The target was the head-tail connector protein from Phascolarctobacterium.

Target sequence: MKLEIVHGPVKEPVALEEIKLYLRLDGNTEDSLIESFITSARLYCENYQKQAYYTQTLRVIYSAAEADFNMELPRSKYLQKVISVKAVLPDDTEKEVSYHAACGDVYSRVIIHDLPAGADIVVEYITGKDDAQMEDIKTAIKLFVSAMYNNRLPYDENGKVLHEVPFGVKALLNRGRIL

Starting minibinder sequence: GPPLRRVDLNELSGAELLRFLRSILDAFAARDEIRDEDGNPITLAEFIQLIAENRGVIPFRHRRRQQ

Co-folded model of the target and the binder:
């Protein structure tokens, strides 16, 4: 199974200027570095919780060996829409597949009515958690970015920089983690 | 000076943990004085590191910014 991000979120959960307040930074010389930390922290948290933050368009590819009539979609707790389900035949031709979506408490699924033999299955869908229930995530990202910023400073001559996830970050993320 | 607070994050419910960590972030954003047990000023990153070093317990002093 391969997951691709076709369209990422339109914004990060935490603004650059907000991080600069927590770090007490008054200039803009490190803005690009901090923006990269924000993105990295979000991607880590998404992977940890197995969720997408804000509306995203995802594509999942199931190989012919993995394909089944009932396939769980990654990061699909907040599924908004299935755009398409296509079979990719061994000659690389594509055809639409009859399906319906089934929402679950943890994941949504695609139920395929007629699964072509020997085909890869490609599902494209829109999913994502809205802003209203992201305070744990935003707090976790703020802490994580602050730790990343600290580890970029002169720390250890041997390169033994601790890139561990801060103590409180996992605790916050576990409250929304898909089991 | 401000009294020493000692918070054990392991003993907090999830809601309490969120409220505590947000209050610390708010304190740093407001430029409040956060100091360690010995009275030395510390940054947010040092605060986070102390929590890890102390296995989830953080002794600190907090004085709100005046004005």
């Amino acid at each position: 199974m391969k997951l691709e991000i076709v369209h990422g979120p339109v914004k990060e959960p935490v603004a650059l200027e907000e991080i600069k307040l927590y770090l007490r930074l008054d200039g803009n010389t490190e803005d690009s570095l901090i923006e990269s930390f924000i993105t990295s922290a979000r991607l880590y948290c998404e992977n940890y919780q197995k969720q997408a933050y804000y509306t995203q368009t995802l594509r999942v590819i199931y190989s012919a060996a993995e394909a089944d009539f009932n396939m769980e979609l990654p990061r699909s707790k907040y599924l908004q829409k299935v755009i398409s389900v296509k079979a990719v035949l061994p000659d690389d031709t594509e055809k639409e597949v009859s399906y319906h979506a089934a929402c679950g408490d943890v994941y949504s699924r695609v139920i395929i009515h007629d699964l072509p033999a020997g085909a890869d299955i490609v599902v494209e869908y829109i999913t994502g958690k809205d802003d209203a229930q992201m305070e744990d995530i935003k707090t976790a990202i703020k802490l994580f970015v602050s730790a990343m910023y600290n580890n970029r400073l002169p720390y250890d001559e041997n390169g033994k920089v601790l890139h561990e996830v801060p103590f409180g970050v996992k605790a916050l993320l576990n409250r929304g983690r898909i089991l | 000076g401000p009294p020493l607070r000692r918070v054990d994050l392991n003993e907090l419910s999830g809601a309490e943990l969120l409220r505590f960590l947000r209050s610390i972030l708010d304190a740093f954003a407001a430029r409040d004085e956060i100091r360690d047990e010995d009275g030395n000023p510390i940054t947010l990153a040092e605060f986070i590191q102390l929590i890890a070093e102390n296995r989830g317990v953080i002794p600190f002093r907090h004085r709100r910014r005046q004005q």

All structures and binding changes were computed, not measured in the lab.

With Asp32 to Trp and Gly56 to Tyr in place, the binder was predicted to fall far short of the starting design, which remained the running best. Binder Asp32 had made a backbone hydrogen bond with target Arg24, and binder Gly56 had grazed target Phe167. The variant could not be placed reliably on the target. Either bulky ring may have distorted its loop.

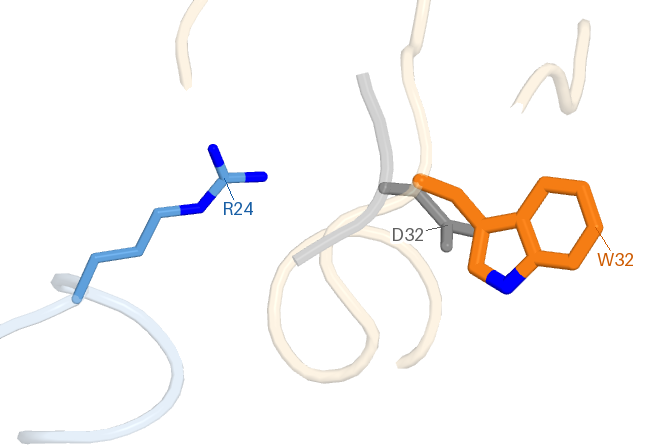
Asp32 to Trp beside target Arg24, with the old side chain gray, the new one orange and target residues blue. These views use one predicted model apiece and draw its polar contacts as dashes; the text follows the consensus of the predictions, so the two can differ.

Introducing Leu25 to Pro and Arg31 to Ala gave much looser predicted binding. In the binder's first helix, Leu25 had rested against target Tyr22, Thr139 and Lys142, while the binder's loop residue Arg31 had formed a salt bridge with target Asp26. No convincing complex emerged. Proline tends to break helices, but its effect could not be separated from the lost charge.

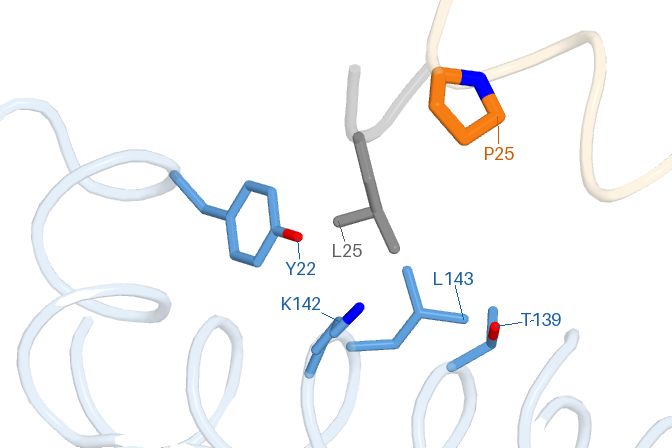
Leu25 to Pro, laid onto the earlier pose, with target Tyr22, Thr139, Lys142 and Leu143.

The next round tested Leu18 to Met, and the computed verdict was a loss. Leu18, in the binder's first helix, had lain against target Glu135, Asp136, Thr139 and Leu172. Methionine is also hydrophobic, but its longer, more flexible chain perhaps fitted less well, although the variant's placement was too uncertain to tell.

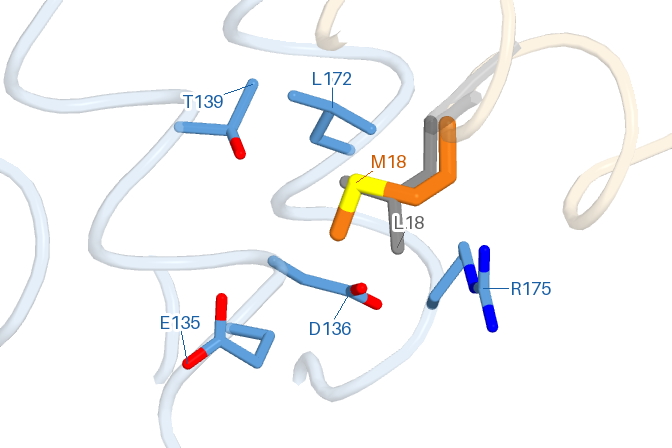
Leu18 to Met among target Glu135, Asp136, Thr139, Leu172 and Arg175.

The variant carrying Ala29 to Val and Asp32 to Pro was predicted to bind far less tightly than the running best. Binder Ala29 had touched target Tyr22, near the bond between binder Asp32 and target Arg24. No dependable binding position was found. Valine may have crowded the helix, or proline may have restricted the loop's backbone.

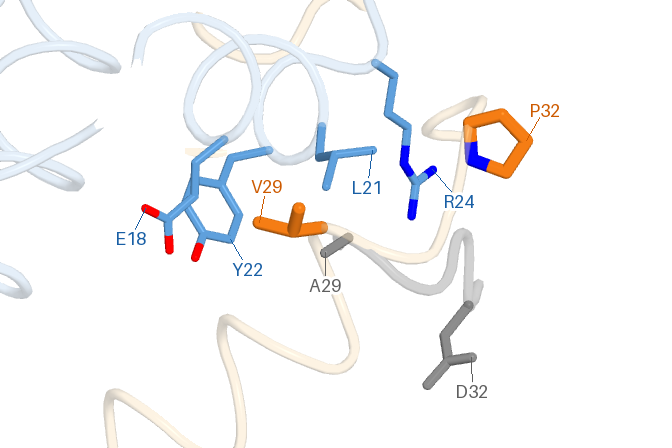
Ala29 to Val and Asp32 to Pro, laid onto the earlier pose, with target Glu18, Leu21, Tyr22 and Arg24.

As modelled, the Leu44 to Ala variant seemed to bind much less strongly than the running best. Leu44, in the binder's second helix, had leaned on target Ser146. Trimming it to a methyl group left the complex uncertain, possibly because its bulk had supported the interface or the binder's own fold.

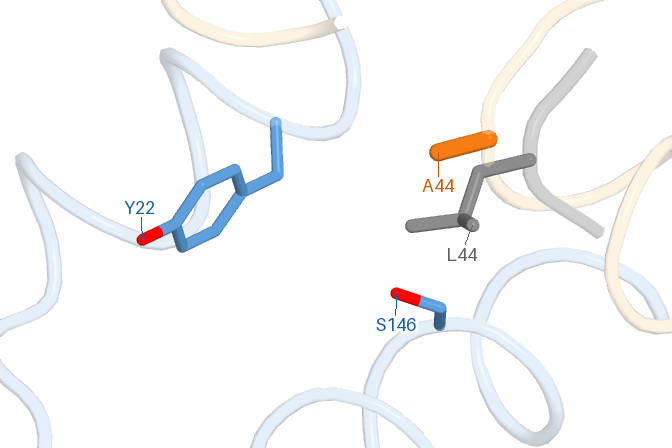
Leu44 to Ala near target Tyr22 and Ser146.

With Arg55 to Pro in place, the binder appeared in the prediction to underperform the running best by a wide margin. This binder loop residue had only brushed target Phe167, so its contacts did not explain why the variant lacked a clear binding position.

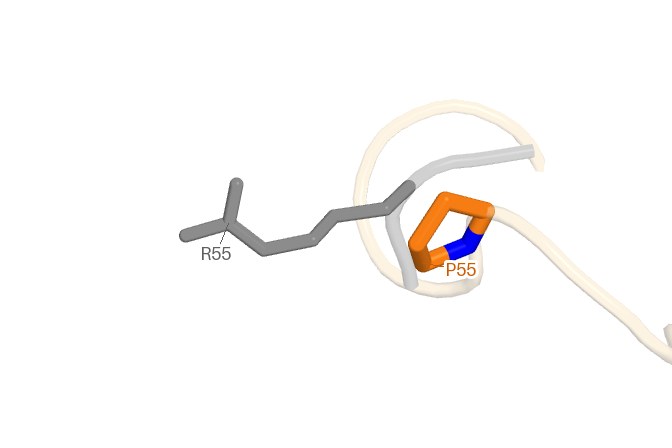
Arg55 to Pro, with no target residue close enough to be drawn.

Changing Arg31 to Tyr led to far looser predicted binding. A neutral ring could not reproduce the binder loop's salt bridge to target Asp26. That may have contributed, though no trustworthy complex was available to confirm it.

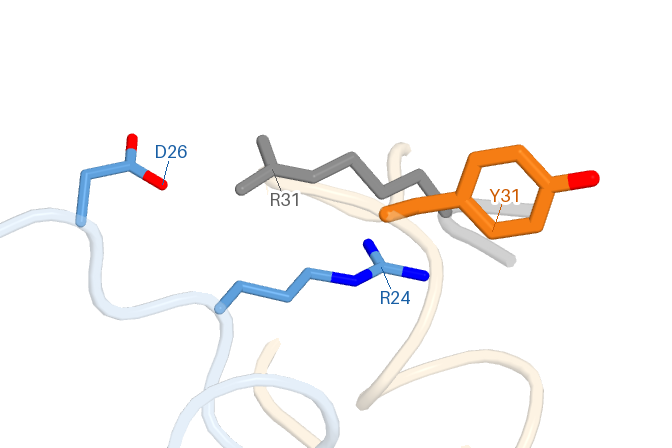
Arg31 to Tyr, laid onto the earlier pose, with target Arg24 and Asp26.

For Gly56 to Leu, the computed verdict was a large loss. Binder Gly56 had made only a glancing contact with target Phe167, and the variant's placement was unreliable. Glycine permits backbone angles that other residues resist, so the loop may have needed that freedom, a reading consistent with the earlier tyrosine variant.

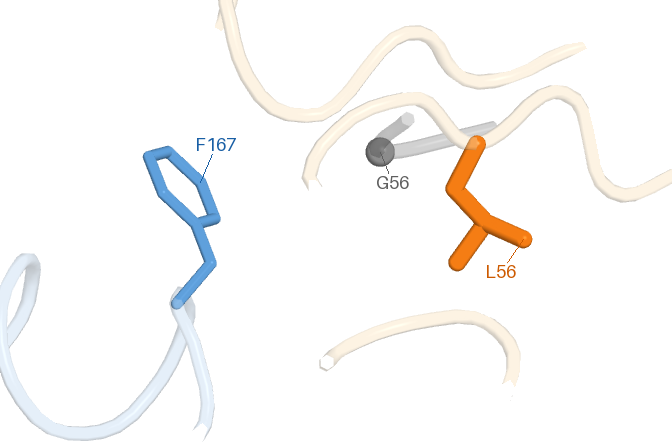
Gly56 to Leu beside target Phe167.

The Arg55 to His variant was predicted to hold the target much less tightly than the running best. As with proline, no credible complex formed in the model. Two unlike replacements suggested that arginine served this binder loop in some way that its faint contact with target Phe167 did not reveal.

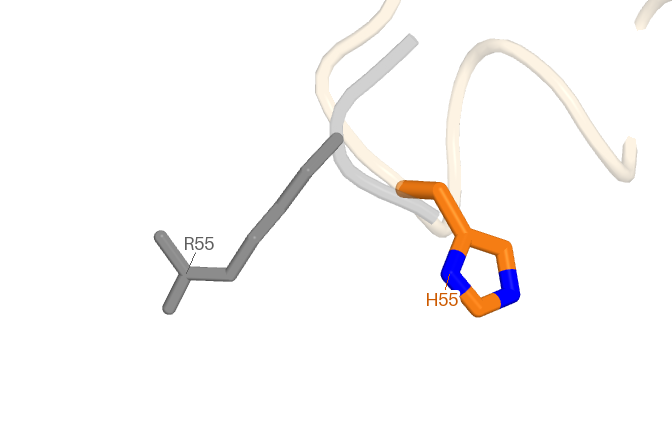
Arg55 to His, laid onto the earlier pose, with no target residue near enough to be drawn.

In the model, the Ala52 to Asp variant seemed to bind far more strongly than the running best. Ala52, in the binder's second helix, had made no lasting target contact. Aspartate reached target Pro166 and Phe167 and hydrogen-bonded to the backbone of Phe167. Its carboxylate probably anchored the helix in a way that a methyl group could not. This variant became the running best.

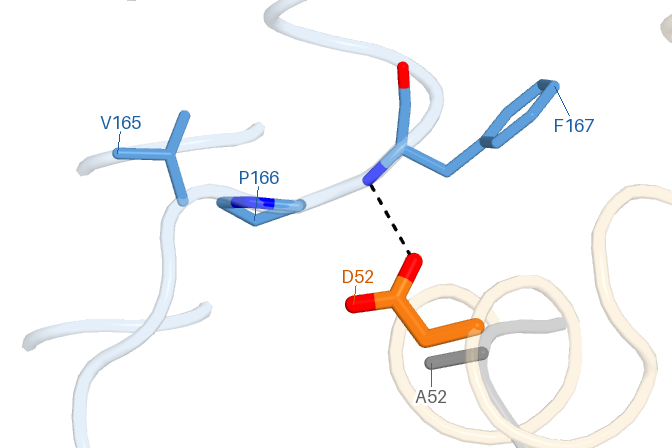
Ala52 to Asp with target Val165, Pro166 and Phe167.

With Leu25 to Lys and Ala29 to Ile added, the binder was predicted to trail far behind the new running best. Binder Leu25 had nestled among target Tyr22, Thr139, Lys142 and Leu143, and binder Ala29 against target Leu21 and Tyr22. The variant could not be positioned with confidence. A positive charge near target Lys142 and crowding by isoleucine were both plausible causes.

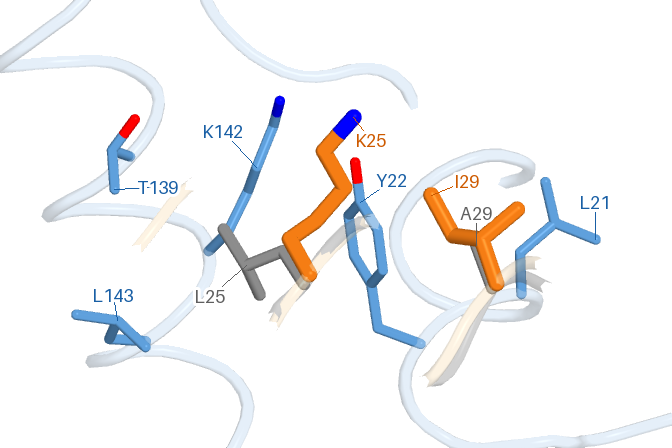
Leu25 to Lys and Ala29 to Ile, laid onto the earlier pose, with target Leu21, Tyr22, Thr139, Lys142 and Leu143.

Changing binder Leu21 to Val produced much looser predicted binding. Valine kept this first-helix position's contacts with target Leu143 and Leu172 and added target Thr139, but binder Asp52 lost touch with target Pro166. The shorter side chain may have shifted how the binder sat, so touching more residues did not mean a better fit.

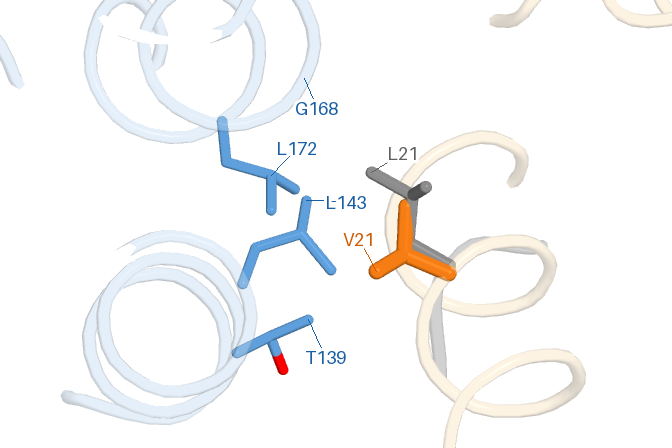
Binder Leu21 to Val with target Thr139, Leu143, Gly168 and Leu172.

Leu17 to Phe and Leu44 to Phe were assessed together, and the predicted verdict was a heavy loss. Binder Leu17 had met target Ala171 and Leu172, and binder Leu44 had met target Ser146. No reliable arrangement emerged. The rigid rings may have been too large, but neither could be blamed alone.

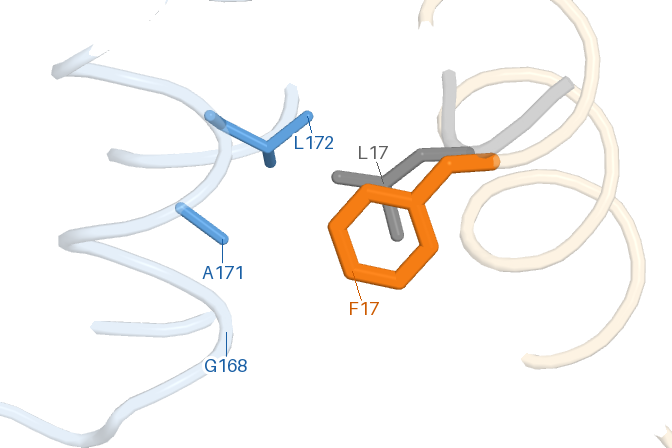
Leu17 to Phe with target Gly168, Ala171 and Leu172.

The variant combining Leu18 to Val and Arg22 to Glu was predicted to bind more tightly than the running best. In the binder's first helix, Val18 stayed against target Glu135 and Asp136 but gave up target Thr139 and Leu172. Binder Arg22, paired with target Glu135 in the starting design, had only rested on target Thr139 in the running best. Glutamate kept that contact, hydrogen-bonded to the same threonine and formed a salt bridge with target Lys142. Binder Leu21 also gained contact with target Thr139, and binder Leu44 with target Tyr22. The new polar bonds offered a likely explanation, but neither change was tested alone. Both joined Asp52 in the running best.

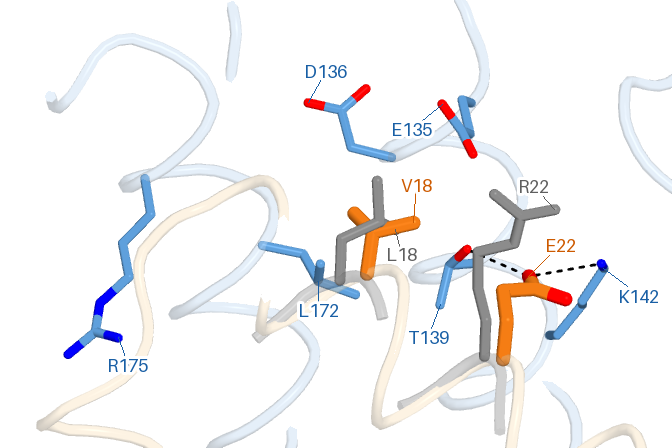
Leu18 to Val and Arg22 to Glu with target Glu135, Asp136, Thr139, Lys142, Leu172 and Arg175.

The Phe28 to Tyr variant seemed, by prediction, to bind less strongly than the running best. This residue in the binder's first helix kept its backbone hydrogen bond with target Arg24 but no longer lay against that arginine. The added hydroxyl may have displaced the ring.

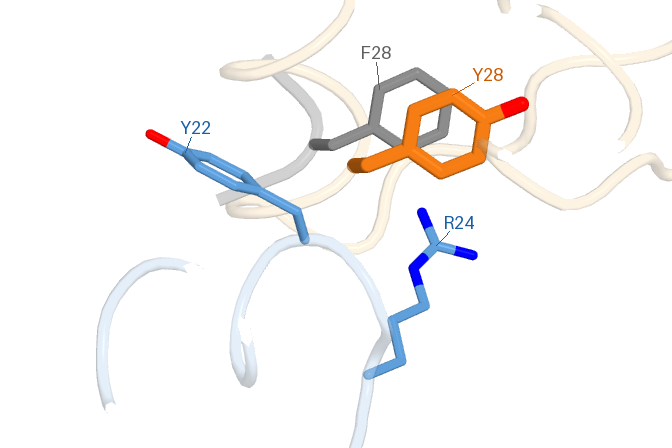
Phe28 to Tyr beside target Tyr22 and Arg24.

With Val18 to Asn and Phe28 to Asp in place, the binder was predicted to fare far worse than the running best. Binder Asn18 traded packing against target Glu135 and Asp136 for a hydrogen bond to target Thr139. Binder Asp28 kept the backbone bond to target Arg24 and replaced ring packing with a salt bridge. Meanwhile, binder Glu22 lost its bonds to target Thr139 and Lys142 and sat near the like charge of target Glu135. Binder Leu21 exchanged target Thr139 for Gly168, and binder Leu25 gained target Leu143. The new bonds apparently did not repay the disruption around them.

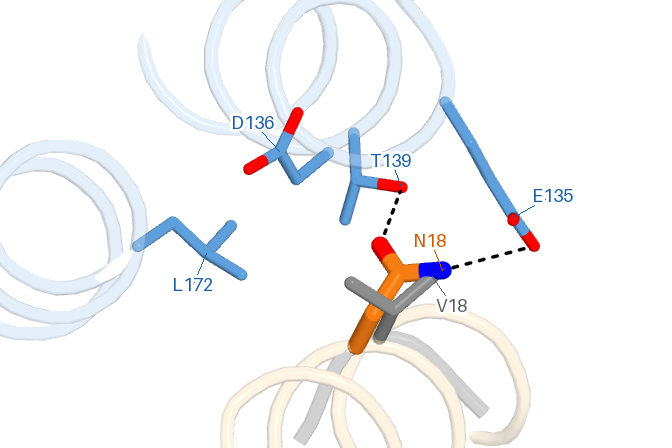
Val18 to Asn with target Glu135, Asp136, Thr139 and Leu172.

The best design overall carried Leu18 to Val, Arg22 to Glu and Ala52 to Asp. It was predicted to bind far better than the starting design, with a confidently modelled interface.

Final sequence: GPPLRRVDLNELSGAELVRFLESILDAFAARDEIRDEDGNPITLAEFIQLIDENRGVIPFRHRRRQQ

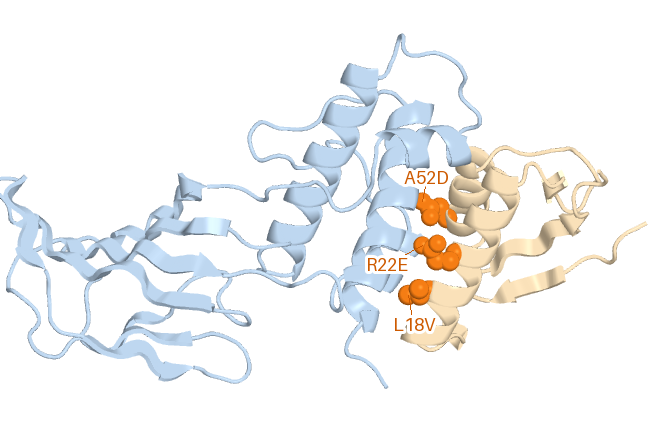
The whole final complex, with the target pale blue, the binder pale orange and side chains that differ from the start as orange spheres.

The predictions favored a hydrophobic face spread over two binder helices. On the first, Leu17 and Leu21 covered the target patch of Leu143, Ala171 and Leu172, while Leu25 and a small Ala29 met target Tyr22, and an unsubstituted Phe28 ring lay against target Arg24. On the second, Leu44 met target Tyr22 and Ser146, and the untested Ile48 and Ile51 covered target Leu143, Pro166 and Phe167. Around this face, the predictions favored two acidic binder residues: Asp52 for the backbone of target Phe167, and Glu22, accompanied by a compact Val18, for target Thr139 and Lys142.

The predictions disfavored shortening binder Leu21 or Leu44, placing methionine at position 18 or tyrosine at 28, and the replacements tried for the binder's loop residues Arg31, Arg55 and Gly56, even though these three made no steady contact in the final complex. Proline or lysine at binder position 25, larger residues at 29 and replacements of Asp32 also fared poorly, but were only tried in paired changes.